A minibinder against a DUF4351 domain-containing protein

Our target, a DUF4351 domain-containing protein from Nocardia cyriacigeorgica, had this sequence: MTTAERLMAQGRAEGMAEGEMRGQREVLLLLLEAKFGLLPPGVVAAVRTADPAEQWVWARRVVMAWTLGDVFSWSSWDEGEMRGARSAVTGLLKTRFGELPIEFESMVQAADSDQLRMWGRRILTESTIEDVFA

The starting minibinder, 70 residues long, was: PSMVKRAFFRIFDAVQREIEEAGAPNAPELLRMLSDVRRSVRAADSLSHGDKRDVAESVIRILRRLRAAQ

A model of the two together, with the target as the first chain:
């Protein structure tokens, strides 16, 4: 396969992925809103910035999820570990930054284990709460 | 079909699989409801925002009935 052929194939795949991603984004948001009502801005942002594979995983999870947080989790942590981690991250955020705006509290309650690990690390080093969640 | 319709069809396939795998006593009714939704979307030339919300709500209604039967 020539370099040109590879680049053209990648371009076609990227074009299809972009259009497919927009459609998946819209349907995912529609399903989430239908199931859970008004969505926190952090959730909307997460959906809009995720790649197509992540969005598809979440779309399938919305089918059987009990809570908004269950849609976005792919962690092996059990329910107690997740509750403990969310409480710890919330506590650290409040200790460092004071009262949390509702949007950030909602993001923590919806977070999966990877997000909680990442944000837990950033709380120690970032200068602003917005940078923790960026 | 538009990218939104294609995304819905993929969701319908996933929902159908969930209904079949659950083995719920109301599965035939749920599959019929899903078939009606699928047919409606397939027949539409385009979907308004309200149509898209109605489709999503129909899917969630089917899933809630599935869950209630389990």
């Amino acid at each position: 396969m020539t370099t040109a052929e590879r680049l053209m194939a990648q371009g076609r795949a990227e074009g299809m992925a972009e259009g497919e991603m927009r459609g998946q984004r819209e349907v995912l948001l529609l399903l989430l809103e239908a199931k859970f009502g008004l969505l926190p801005p952090g959730v909307v942002a997460a959906v809009r910035t995720a790649d197509p594979a992540e969005q598809w995983v979440w779309a399938r999870r919305v089918v059987m999820a009990w809570t908004l947080g269950d849609v976005f989790s792919w962690s092996s942590w059990d329910e107690g570990e997740m509750r403990g981690a969310r409480s710890a991250v919330t506590g650290l955020l409040k200790t460092r930054f004071g009262e949390l705006p509702i949007e950030f509290e909602s993001m923590v309650q919806a977070a999966d284990s990877d997000q909680l690990r990442m944000w837990g690390r950033r709380i120690l080093t970032e200068s602003t709460i917005e940078d923790v969640f960026a | 079909p538009s990218m939104v319709k294609r995304a819905f069809f993929r969701i319908f396939d996933a929902v159908q699989r969930e209904i079949e795998e659950a083995g719920a006593p109301n599965a035939p009714e749920l599959l019929r409801m899903l078939s009606d939704v699928r047919r409606s979307v397939r027949a539409a030339d385009s979907l308004s925002h309200g149509d898209k919300r109605d489709v999503a709500e129909s899917v969630i209604r089917i899933l809630r009935r599935l869950r209630a039967a389990q």

The site was mostly helical. The target's V27, L30, L31, W56, V63 and M64 offered nonpolar surface, with charges nearby at E20, E26, K35 and R60. The binder met it with helices 1 and 3. Everything here, structures and binding effects alike, was computed rather than measured. Mutations always refer to the binder, and each variant was built on the running best.

1. The model said M3F+D51E greatly strengthened the interface. In helix 1, M3 had rested against the target's G19 and E20. F3 kept both and reached M16, which the binder's P1 now also touched. Glycine leaves a helix surface open, and a flat ring plausibly covered it well. Position 51 had no lasting target contact either way, making F3 the likelier cause, though it was not tested alone. This became the running best.

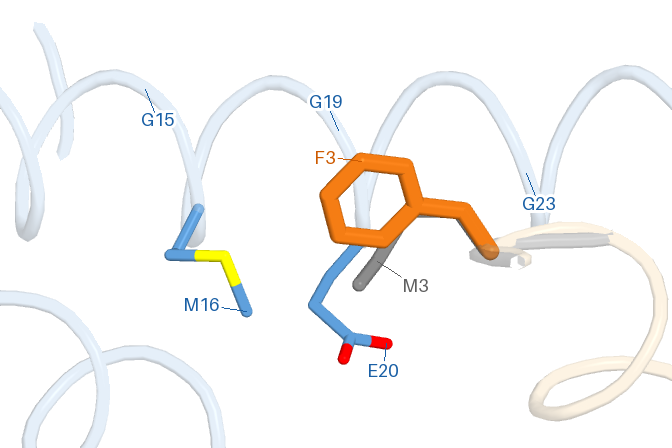
M3F near the target's M16, G19 and E20, with the old binder overlaid on the new pose; in close-ups, old side chains are gray, new ones orange and target residues blue. Each close-up shows one of several predicted models, with close polar atoms joined by dashes; the description keeps to bonds found in a majority of the models.

2. In this model, A7T+E57D appeared to leave the binder worse at binding. A7, in helix 1, had sat against the target's V27, and T7 also touched Q24. Position 57 only grazed the target's A34 before and after, while the binder's P1 lost M16. The branched, polar threonine may have fitted a tight spot less well. We kept the running best.

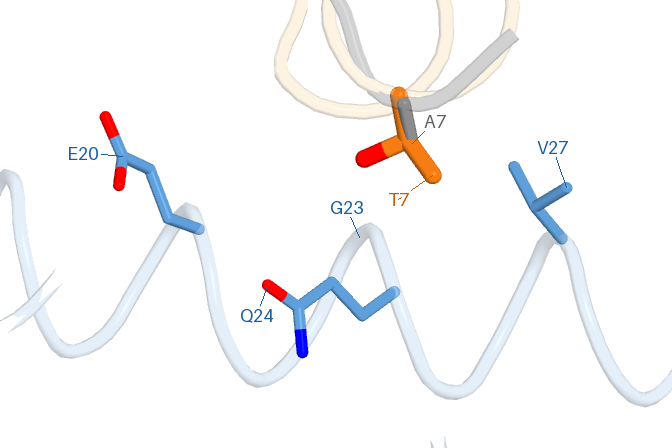
A7T beside the target's Q24 and V27.

3. The A7K+F8Y variant was predicted to be a far worse binder than the running best. A7 and F8 had both met the target's V27, with F8 also on L30. The model could not place the variant reliably, so its contacts were unknown. Bringing a charge and a hydroxyl to that greasy patch was probably costly.

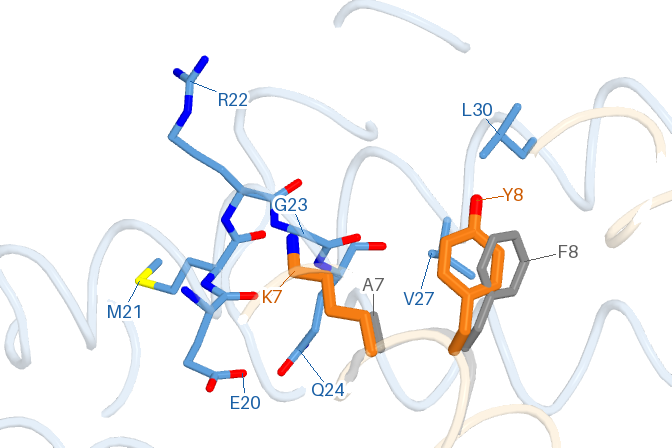
A7K+F8Y overlaid on the earlier pose, near the target's Q24, V27 and L30.

4. The model said E18R+E20R weakened the interface. The binder's E18, in helix 1, had formed a salt bridge with the target's R60, whereas R18 lay against M64. The binder's position 20 made no regular contact. Its R10 also lost a salt bridge to the target's E20, and its R67 a hydrogen bond to the M64 backbone. Reversing the charge near R60 was one plausible cause.

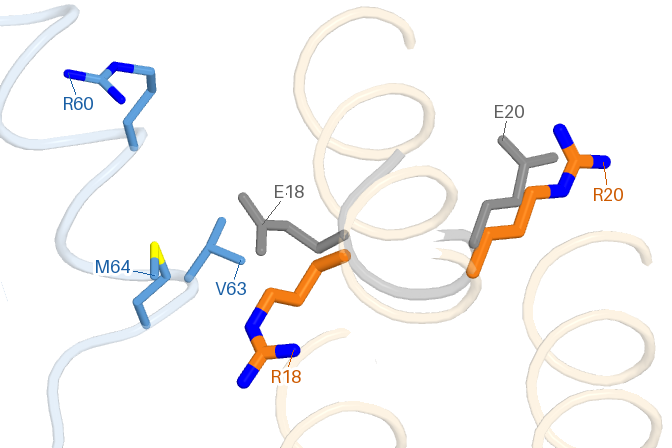
E18R+E20R, with the target's R60, V63 and M64.

5. I11K+A56P appeared to leave the binder far worse at binding in this model. I11 in helix 1 and A56 in helix 3 had both contacted the target's L31, and A56 also L30. No dependable pose emerged. Lysine would bring a charge into the nonpolar center and proline could distort the helix, so either might have been responsible.

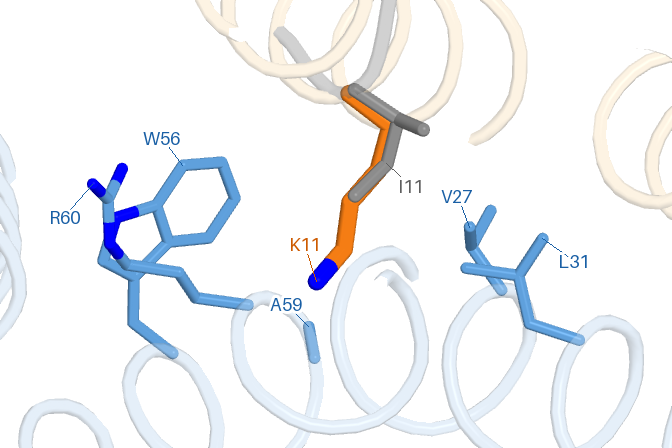
I11K overlaid on the earlier pose, near the target's V27, L31 and W56.

6. The K52W+R64D variant was also a far worse predicted binder than the running best. In helix 3, K52 had touched the target's L30 and paired with E26, while R64 had hydrogen-bonded to the K35 backbone. The new arrangement was uncertain, but tryptophan cannot form that salt bridge, and aspartate cannot donate that hydrogen bond.

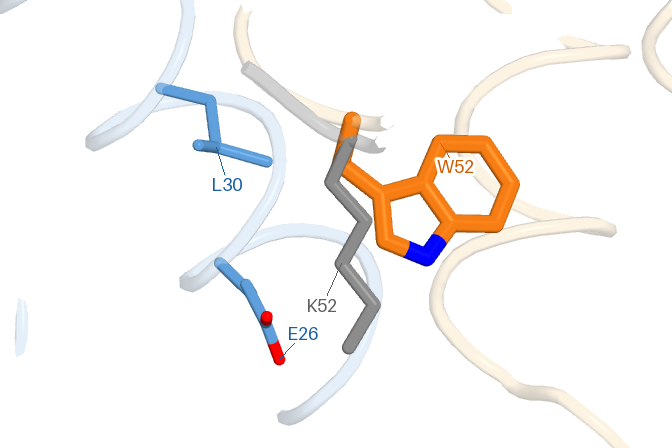
K52W beside the target's E26 and L30.

7. According to the model, E18R+R64N greatly weakened the interface. Position 18 again traded the target's R60 for M64, and the binder's R10 again lost its salt bridge. N64, probably too short, no longer held the target's K35 backbone. The drop exceeded that of variant 4, which shared E18R, suggesting that R64N cost more than E20R.

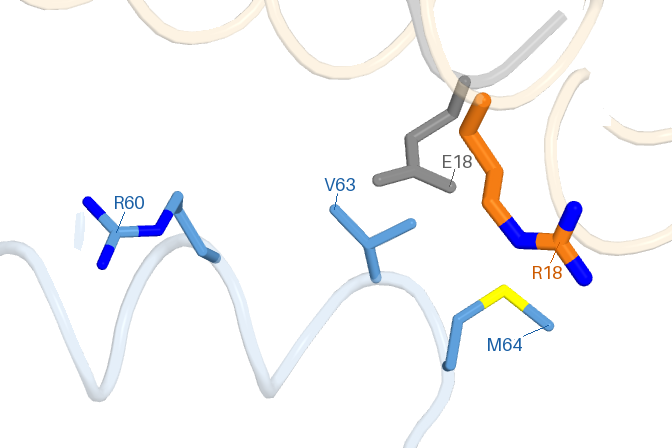
E18R near the target's R60, V63 and M64.

8. In the model, E18P+K52P left the binder worse at binding. P18 touched the target's M64 instead of pairing with R60, and P52 only brushed E26 and L30. The binder's F8 lost L30, and its R10 lost the target's E20. Three salt bridges were gone and two helices carried new prolines; the contacts did not explain why the penalty was not larger.

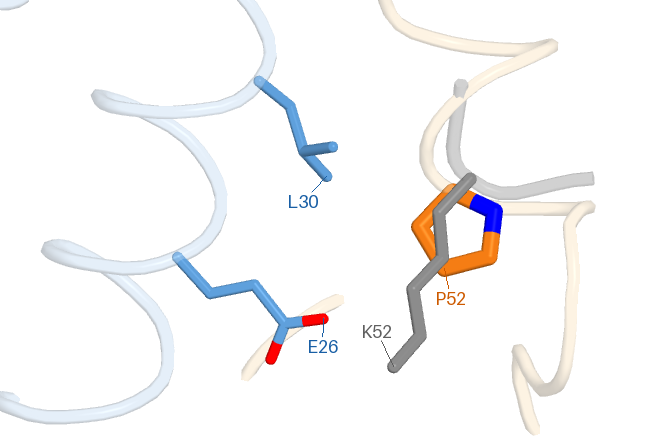
K52P beside the target's E26 and L30.

9. Against the running best, R10V+A56F was predicted to bind far worse. R10, in helix 1, had bridged to the target's E20 and leaned on W56, a reach and charge that valine lacks. The binder's A56 had nestled against the target's L30 and L31, where a ring may not fit. With no trustworthy pose, both explanations remained inferences.

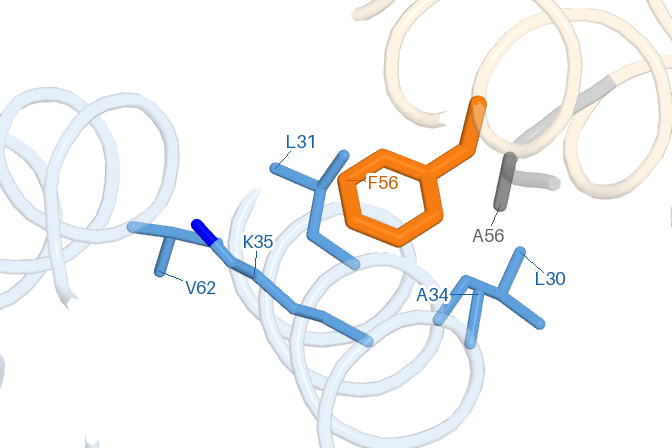
A56F among the target's L30, L31, A34 and K35.

10. The model said A56I+R67Y sharply weakened the interface, and it could not settle on a pose. Isoleucine again added bulk against the target's L30 and L31. R67, late in helix 3, had lain along the target's M64 and W66 and hydrogen-bonded to the backbone of M64 and A65. Tyrosine would remove its like-charge encounter with K35, but could hardly reproduce those bonds.

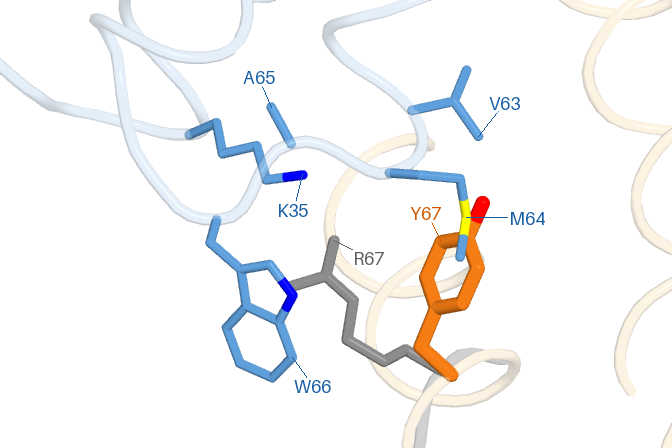
R67Y overlaid on the earlier pose, near the target's K35, M64, A65 and W66.

11. In this model, L63R+R64H appeared to leave the binder no better or worse at binding. In helix 3, R63 kept leucine's contact with the target's V63 and added M64, presumably through its long hydrocarbon stem. H64 gave up the bond to the K35 backbone. Elsewhere the binder's A14 gained W56, while I60 lost A34 and R67 its bond to A65. Gains and losses may have cancelled, and the running best stood.

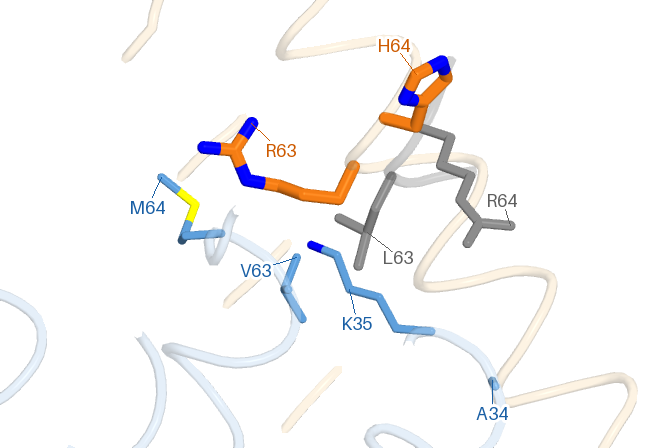
L63R+R64H, with the target's K35, V63 and M64.

12. The V4T+A14L variant was a better predicted binder than the running best. In helix 1, V4 had simply touched the target's E26; the similarly sized T4 hydrogen-bonded to it. A14 had lacked a stable contact, while the longer L14 reached the target's W56. The binder's P1 lost M16, and R67 lost both its bond to A65 and its proximity to K35. Either mutation could have helped, and both were carried forward in the new running best.

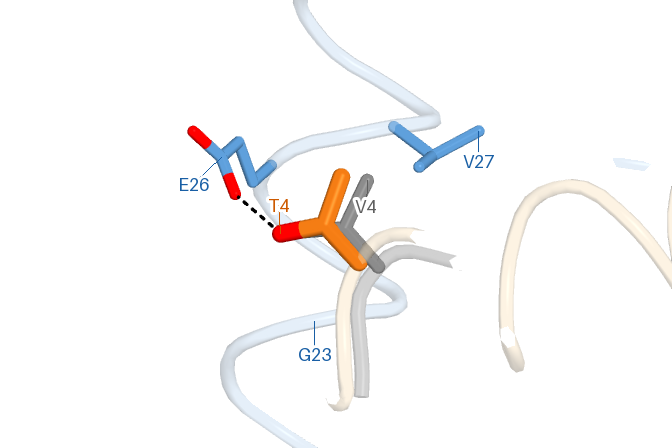
V4T beside the target's G23, E26 and V27.

13. The model said T4V+E21R weakened the interface. Restoring valine removed the hydrogen bond to the target's E26 and left only glancing contacts. Position 21 stayed off the target, while the binder's R67 again neared the positive K35. Since L14 was still present, this supported a role for the threonine hydroxyl, though E21R might have contributed.

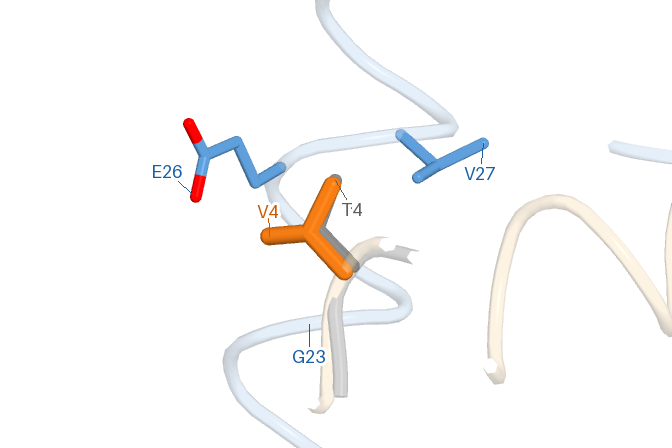
T4V beside the target's G23, E26 and V27.

14. A27G+R64H appeared to make the binder worse at binding in this model. The binder's position 27, in helix 2, made no sustained contact, though glycine can loosen a helix. H64 again lost the target's K35 backbone, and the binder's E18 lost M64. New contacts from I60 to the target's L31 and from R67 to A65 apparently did not compensate.

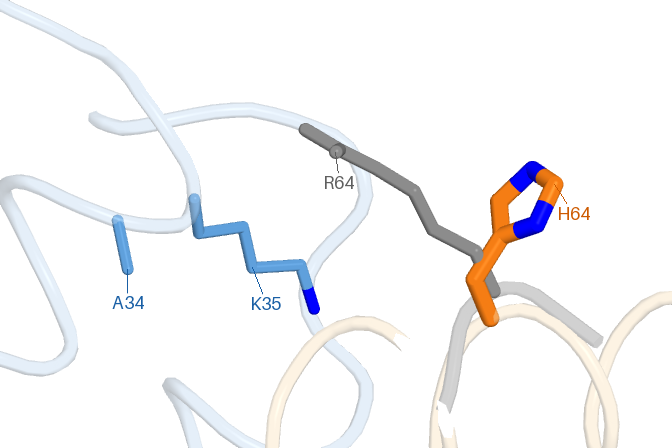
R64H near the target's A34 and K35.

15. The E18R+R64H variant was predicted to bind worse than the running best. Here E18 had lain against the target's V63 and M64, and R18 kept only M64. H64 missed the K35 backbone, and the binder's R67 no longer lay against M64. With no R60 salt bridge to lose this time, that pairing could not explain every setback involving position 18.

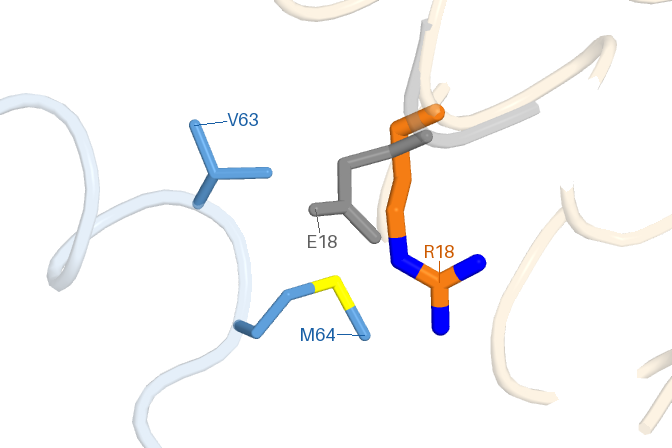
E18R beside the target's V63 and M64.

16. The model said R6Q+F8L greatly weakened the interface. R6, in helix 1, had formed a salt bridge with the target's E20, which the neutral Q6 scarcely reached. The binder's R10 lost its bridge to that glutamate too. L8 still met the target's V27, and I11 gained W56. Losing both charge pairs seemed the clearest cause, although the smaller side chain at 8 may have mattered.

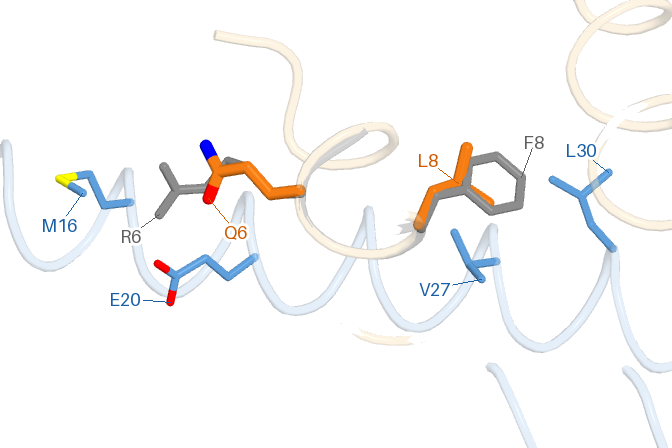
R6Q+F8L, with the target's E20, V27 and L30.

17. In this model, R6H+A56P appeared to leave the binder far worse at binding. H6 lost the target's E20, as did R10, and R67 no longer rested on M64. P56 still touched the target's L30 and L31, so any harm from proline probably came through the backbone. Once more, a large drop accompanied the loss of both salt bridges to E20.

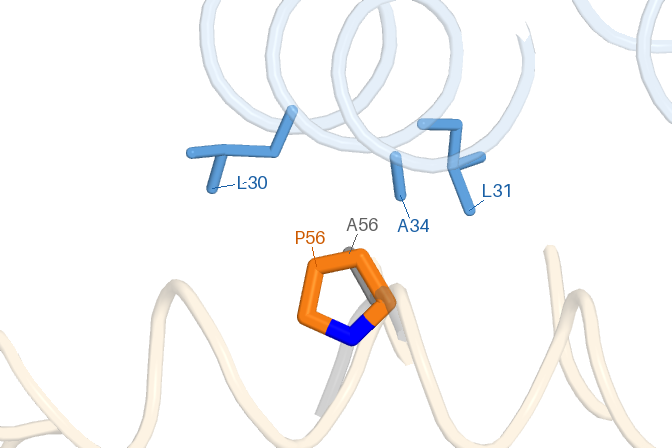
A56P beside the target's L30, L31 and A34.

The best design overall was variant 12, carrying M3F+V4T+A14L+D51E. It had a confidently modelled interface and was predicted to bind far better than the starting design.

Its sequence was: PSFTKRAFFRIFDLVQREIEEAGAPNAPELLRMLSDVRRSVRAADSLSHGEKRDVAESVIRILRRLRAAQ

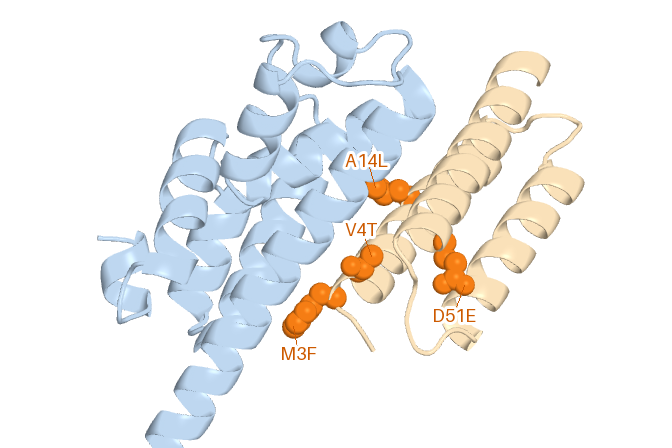
The final complex, with the target pale blue, the binder pale orange and side chains that differ from the start as orange spheres.

So what did this target want? Mutations came in pairs, so single positions were judged by inference. The predictions favored a nonpolar center, with the binder's A7, F8, I11, A56 and V59 covering the target's V27, L30 and L31, and with positions 7 and 56 kept small. They also favored an aromatic ring at binder position 3, over the target's M16 and G19, and a leucine at 14, reaching W56.

Around that center, they favored complementary polar groups: the binder's R6 and R10 for the target's E20, T4 and K52 for its E26, and R64 and R67 for its backbone at K35 and M64. Glutamate was best retained at binder position 18, while 63 accepted arginine in one pairing. What the predictions argued against was charge in the nonpolar center, bulk at 56, proline in the contacting helices, and giving up the arginines facing the target's E20.